# Nanobody variants against a RelE/StbE family toxin

The target is an addiction module toxin of the RelE/StbE family, from an unclassified member of the Parcubacteria group.

Target sequence: MASVKWSEDALKDLGRIDFVIAERIAAKVTWLEENFADIVPEKLHRDLSGLYKLRVGDYRVEYSVRGDFIIIEAVGHRRDIYRS

Starting nanobody, numbered sequentially: QVQLQESGGGLVQAGGSLRLSCAASGGTSRIVVLAWFRQAPGKAREFAAGILWVTGNTDYEDSVKGRFTISRDNAKNTMYLQMNSLKPEDTAVYYCAAGTPYSGGGPRRYSNADYWGKGTQVTVSS

Predicted complex (target, then binder):
Amino acid sequence: MASVKWSEDALKDLGRIDFVIAERIAAKVTWLEENFADIVPEKLHRDLSGLYKLRVGDYRVEYSVRGDFIIIEAVGHRRDIYRS
Amino acid sequence: QVQLQESGGGLVQAGGSLRLSCAASGGTSRIVVLAWFRQAPGKAREFAAGILWVTGNTDYEDSVKGRFTISRDNAKNTMYLQMNSLKPEDTAVYYCAAGTPYSGGGPRRYSNADYWGKGTQVTVSS
């Protein structure tokens, strides 16, 4: 049974996003909380554990997992993502 | 499972104020957005104001901007609508609505809310 906690930085990120889009992101995070036991999280780094991503349209949510907590670390637009 | 109960409606003279409350209970961890809709006699139900539960960000229909203020008390699972400078055209039944992850859209659109209160009457006399 996982519980979501929003970091202060993630709340600031979400607060700068248009209301309709922010609602979709918040809805997907609440969905993640409810369905976490059935999900294979997508990692951001191949050699690091506990740092994952969740995609919502053109946005992504970065989160870590610590015990029974899902920590939302950041929310950002996909085009701000570095491509190698 | 989510139950919504409105209160605070009544009769008020034009220019007056009312404060509506919406208490949420049952399954409230699923709530993403709470919103107020209103339905005037002979008209379709319309969005008035909404609040994103996790951030407190608000959204208003243009006709109520600057006069209505939506707010929340997370500890009580309650949202409020402070209505100032009331006009006869604000006369309506006011409904509390809740959106969850499974709503299919934001509560701003009238058909997408999962849970509705029974409504509270607001009557503004001239």

None of these binders was made or assayed; all structures and binding effects are predictions.

## 1. T55→R

Predicted binding of the T55→R variant showed a large loss relative to the starting design, which remained the reference. In CDR2, T55 had rested against target L14, whereas the arginine variant could not be placed reliably. A long, charged side chain probably did not fit beside this helix.

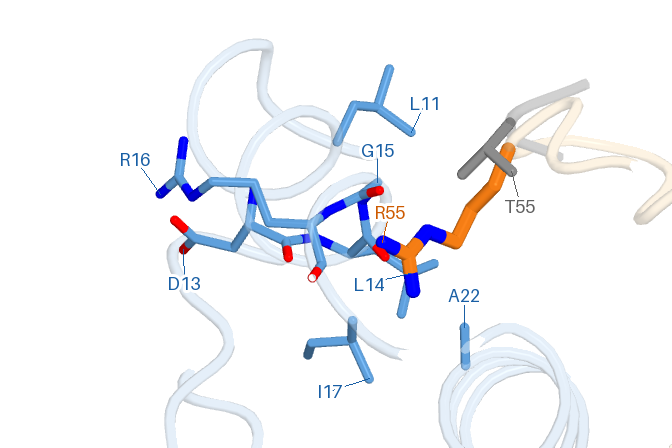
T55→R laid onto the earlier pose near target L11, L14 and G15, with the old side chain gray, the new one orange and target residues blue. The close-ups each come from a single predicted structure, whose polar contacts are dashed; the discussion ignores those that don't recur across predictions.

## 2. P101→I

The P101→I variant was expected to bind more weakly than the reference and was dropped. In CDR3, P101 had touched target T30 and W31, but isoleucine reached only T30. Binder R30 gained packing against target E34, while neighbouring binder residue Y102 lost its contact with target W31 and its hydrogen bonds to E34 and N35. Proline's rigidity may have held that tyrosine in place.

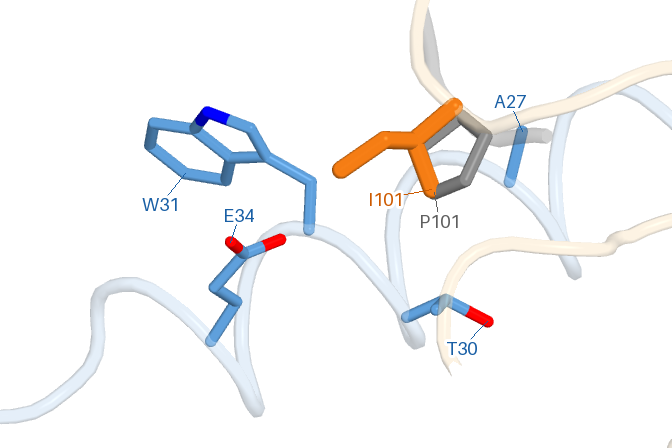
P101→I beside target T30, W31 and E34.

## 3. T55→S

In this binder, T55→S boosted predicted binding, and the variant became the reference. Serine only grazed target L11 and L14, where threonine had sat against L14. Binder N57 moved its hydrogen bond from the target backbone at G15 to L14, and binder V33 lost contact with target F19. Removing a methyl group may have let CDR2 settle more comfortably in a tight spot.

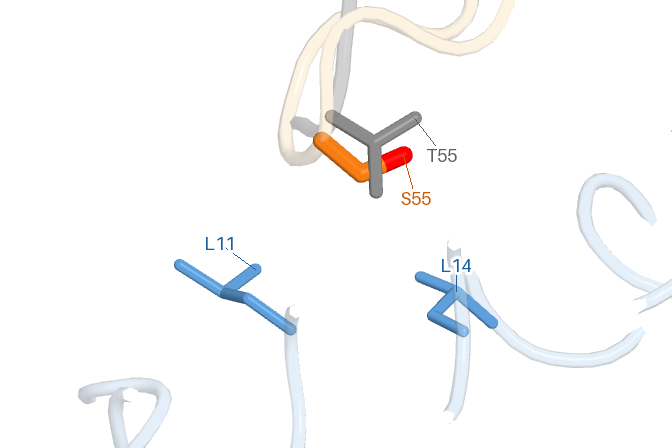
T55→S beside target L11 and L14.

## 4. L52→D

The prediction for L52→D was a major setback, and the swap was discarded. In CDR2, L52 had nestled among target L14, A22, E23 and A26; with aspartate, no dependable binding geometry emerged. A negative charge was probably costly on this largely nonpolar patch, especially beside target E23.

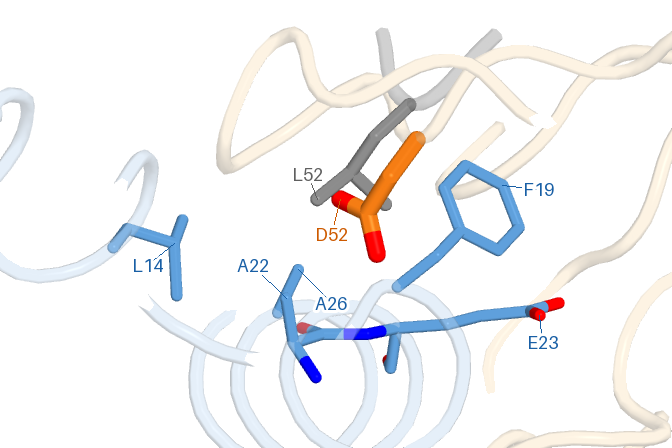
L52→D laid onto the earlier pose, with target L14, F19, A22, E23 and A26.

## 5. R109→D

In the R109→D variant, modelled recognition of the target was intact but no better, so the reference stood. In CDR3, R109 had only brushed target E23, and aspartate made no lasting contact, although binder P107 now met target V20. The position seemed too peripheral for charge reversal to matter.

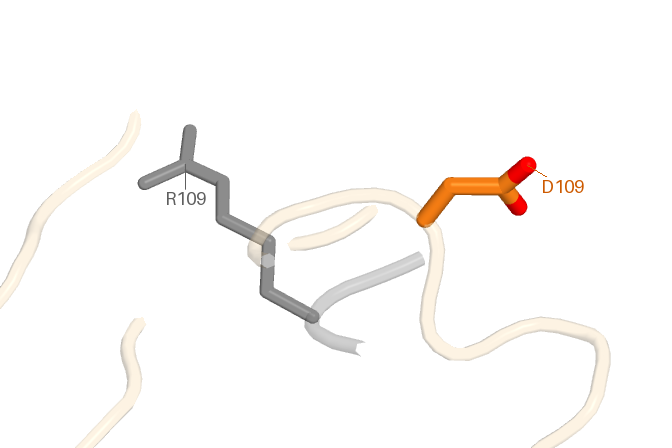
R109→D with the old binder laid onto the new pose and no target residue near enough to draw.

## 6. P107→I

Computed binding of the P107→I variant showed a gain over the reference, and the swap was carried forward with S55. Proline at this CDR3 position had made no consistent contact. Isoleucine lay against target E23 and hydrogen-bonded to it through its own backbone, as did binder G106. Binder N57 traded contact with target F19 for a hydrogen bond to the I17 backbone. Unlike proline, isoleucine has a backbone NH to donate, which plausibly helped the loop engage the glutamate.

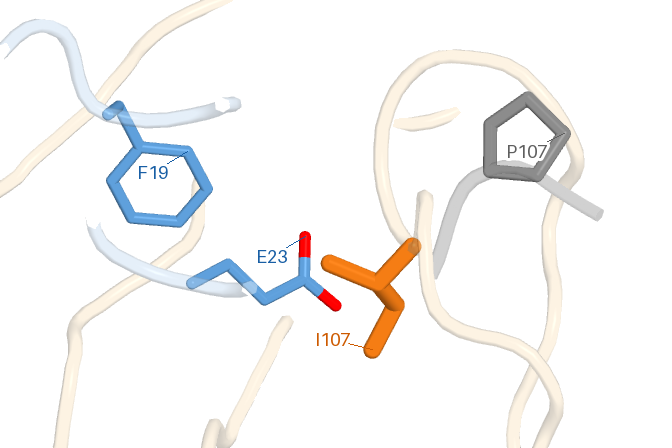
P107→I near target F19 and E23, with the old binder laid onto the new pose.

## 7. N57→M

The N57→M variant was expected to bind on par with the reference and was not kept. In CDR2, hydrogen bonds to the target backbone at L14 and I17 gave way to methionine contact with target F19. Binder L52 shifted from target F19 to A26, and binder S55 left target L14. New nonpolar contact apparently balanced the losses.

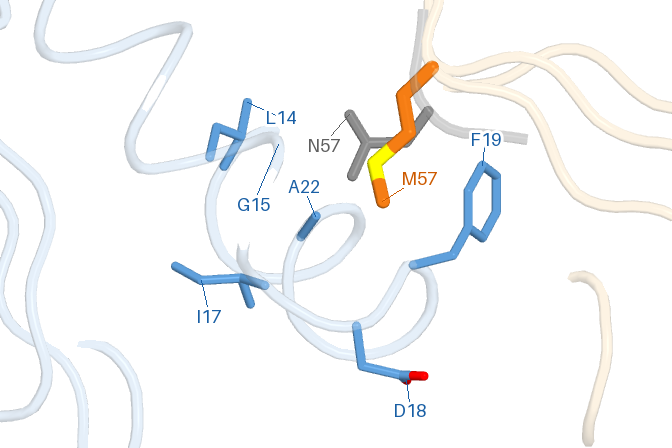
N57→M beside target L14, I17 and F19.

## 8. V33→T

In this binder, V33→T left predicted binding about the same and was not adopted. In CDR1, valine had contacted target F19 and E23; the similarly sized threonine kept only E23, adding a hydrogen bond to it. Losses elsewhere may have offset that bond: binder G106 no longer bonded to target E23, and binder V32 left target T30. Binder L52 again exchanged target F19 for A26.

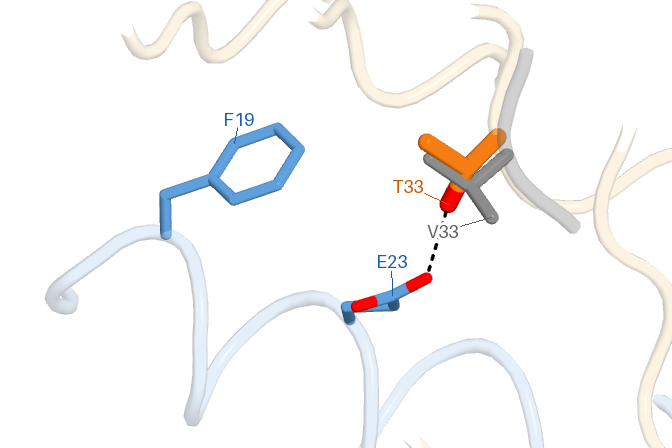
V33→T beside target F19 and E23.

## 9. R109→M

The prediction for R109→M was a neutral change, leaving the reference in place. Methionine leaned on target V20, which arginine had only skimmed. This added nonpolar contact at the edge of the interface appeared to be worth little.

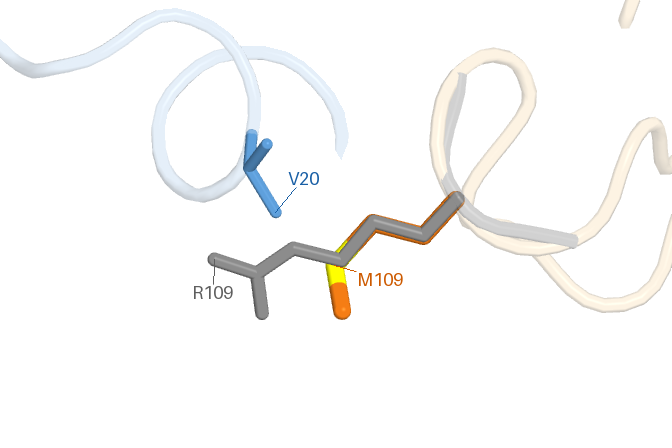
R109→M beside target V20.

## 10. L52→A

In the L52→A variant, modelled recognition was far poorer, so leucine stayed. It had covered target F19, A22 and E23 in the reference, whereas the alanine variant had no reliable placement. Since alanine adds no charge, losing leucine's nonpolar bulk was presumably enough to undermine the interface.

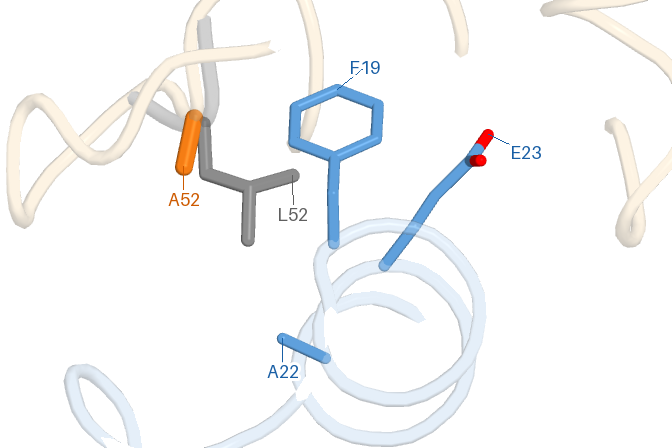
L52→A laid onto the earlier pose, with target F19, A22 and E23.

## 11. N57→R

Predicted binding of the N57→R variant showed a loss relative to the reference, and it was set aside. Arginine kept the hydrogen bonds to the target backbone at L14 and I17, added one at G15, and lay against G15 and F19. Binder S55 lost contact with target L14. The richer contacts did not explain the result, though confining a flexible, charged side chain may have carried a cost.

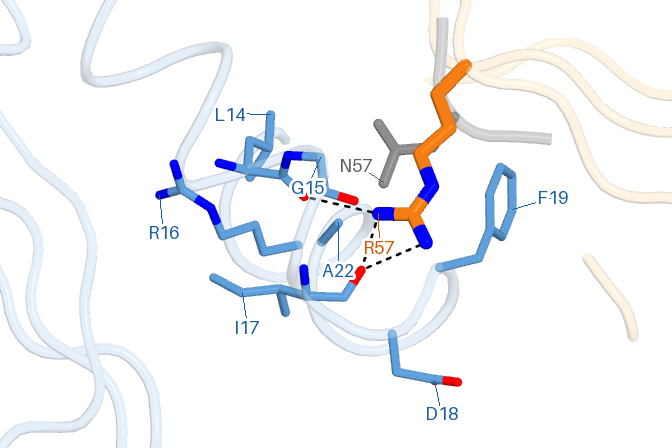
N57→R beside target L14, G15, I17 and F19.

## 12. Y110→E

The Y110→E variant was expected to bind more strongly and became the reference, retaining S55 and I107. Neither tyrosine nor glutamate at this CDR3 position held a persistent target contact. Binder I107 gained contact with target F19, while binder G106 lost its hydrogen bond to target E23. An indirect effect on loop shape was possible, but the contacts left the cause unclear.

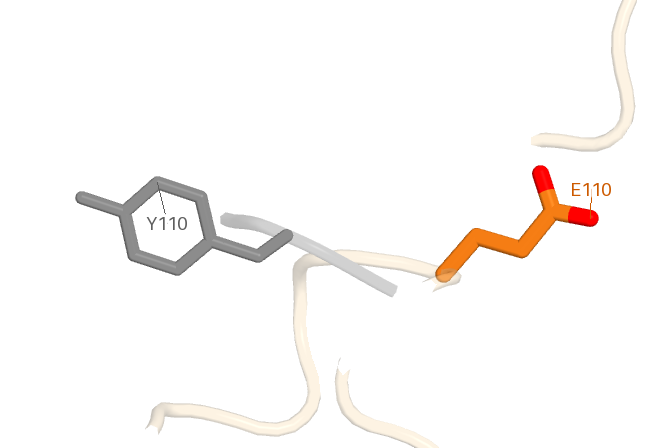
Y110→E with the old binder laid onto the new pose and no target residue near enough to draw.

## 13. G106→P

In this binder, G106→P made little difference to computed binding and was not retained. Glycine in CDR3 had lightly touched target E23, and proline sat just as loosely by V20 and E23. Target F19 gained contact with binder N57 and lost it with binder I107, perhaps an even trade.

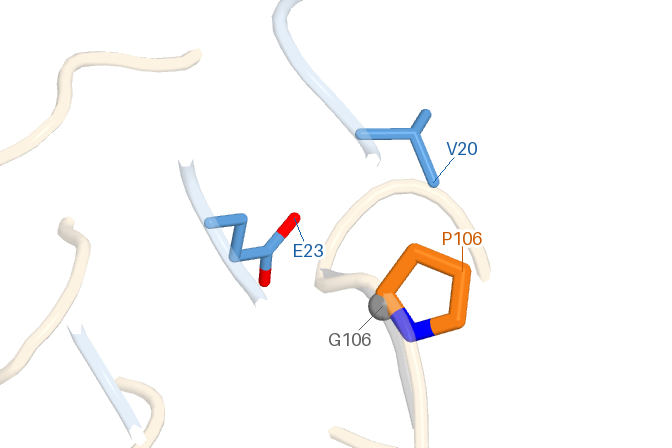
G106→P beside target V20 and E23.

## 14. V33→H

The prediction for V33→H was a severe setback, so valine stayed. Histidine replaced valine's packing against target E23 with a hydrogen bond. Binder I107 also lost its packing there, while binder N57 gained contact with target F19. Given that threonine was tolerated, the ring's bulk was a likelier problem than polarity.

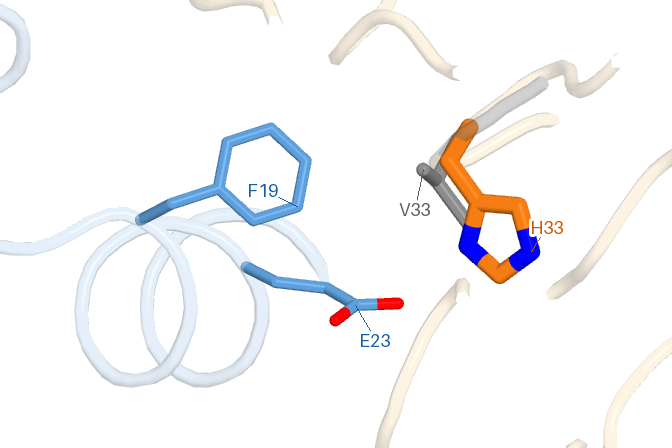
V33→H beside target F19 and E23.

## 15. L52→N

In the L52→N variant, predicted recognition was poorer, and the swap was dropped. Leucine's contacts with target F19, A22 and E23 gave way to a hydrogen bond to the A22 backbone. Binder V54 reached target L14 and A26, and binder N57 bonded to the target backbone at G15. These additions seemed to compensate only partly for the missing hydrophobic side chain.

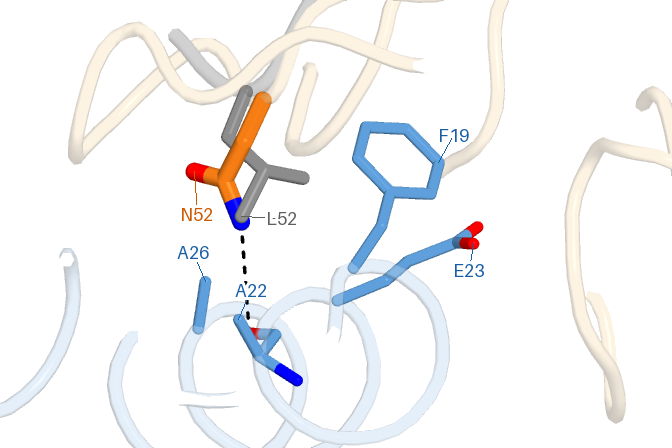
L52→N beside target F19, A22, E23 and A26.

## 16. N57→L

Modelled binding of the N57→L variant showed parity with the reference, which stayed unchanged. Like methionine, leucine exchanged hydrogen bonds to the target backbone at L14 and I17 for contact with F19. Target F19 also gained binder V33 but lost binder L52 and I107. Binder L52 reached target L14 and A26, while binder S55 left L14. The rearranged packing apparently made up for the lost bonds.

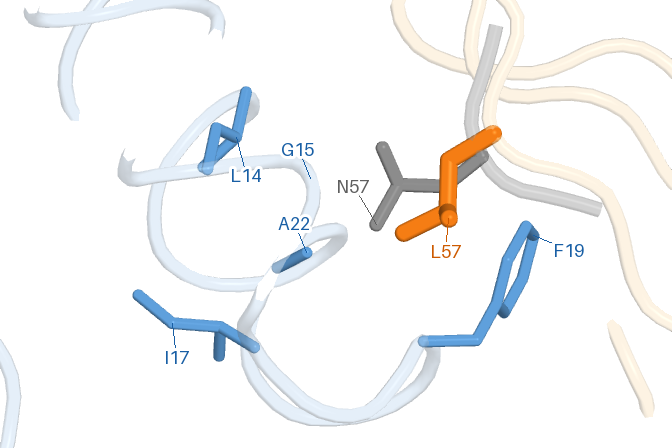
N57→L beside target L14, I17 and F19.

## Final design and target preferences

The best design was T55→S + P107→I + Y110→E. It was predicted to bind far better than the start, with a confidently modelled interface.

Final sequence: QVQLQESGGGLVQAGGSLRLSCAASGGTSRIVVLAWFRQAPGKAREFAAGILWVSGNTDYEDSVKGRFTISRDNAKNTMYLQMNSLKPEDTAVYYCAAGTPYSGGGIRRESNADYWGKGTQVTVSS

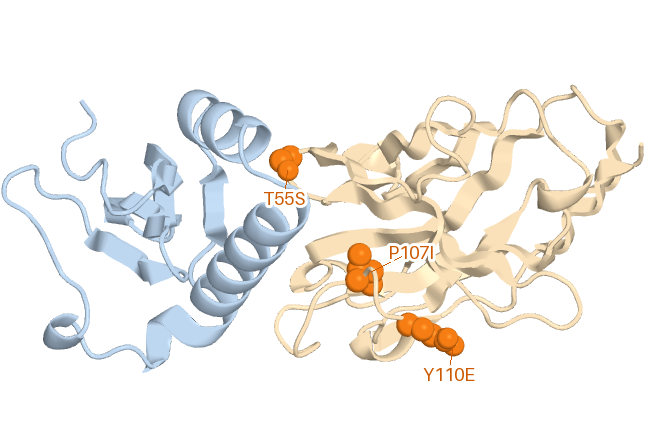
The final complex, with the target pale blue, the binder pale orange and the changed side chains as orange spheres.

The predictions favor a binder that covers target F19, A22 and E23 with nonpolar side chains: leucine at 52, a compact residue such as valine at 33 (threonine was tolerated), and isoleucine at 107, whose backbone also bonds to target E23. They favor a small serine at 55 beside target L14, and proline at 101 with Y102 against target T30, W31, E34 and N35. Binder R30, V32, V54 and D59 also made contacts, including a salt bridge from R30 to target E34, but were never varied.

Binder position 57 accepted asparagine, methionine or leucine, 106 and 109 were indifferent to the swaps tried, and glutamate was preferred to tyrosine at 110 without steady contact. The predictions argue against arginine at 55 or 57, histidine at 33, isoleucine at 101, and small or polar replacements for L52.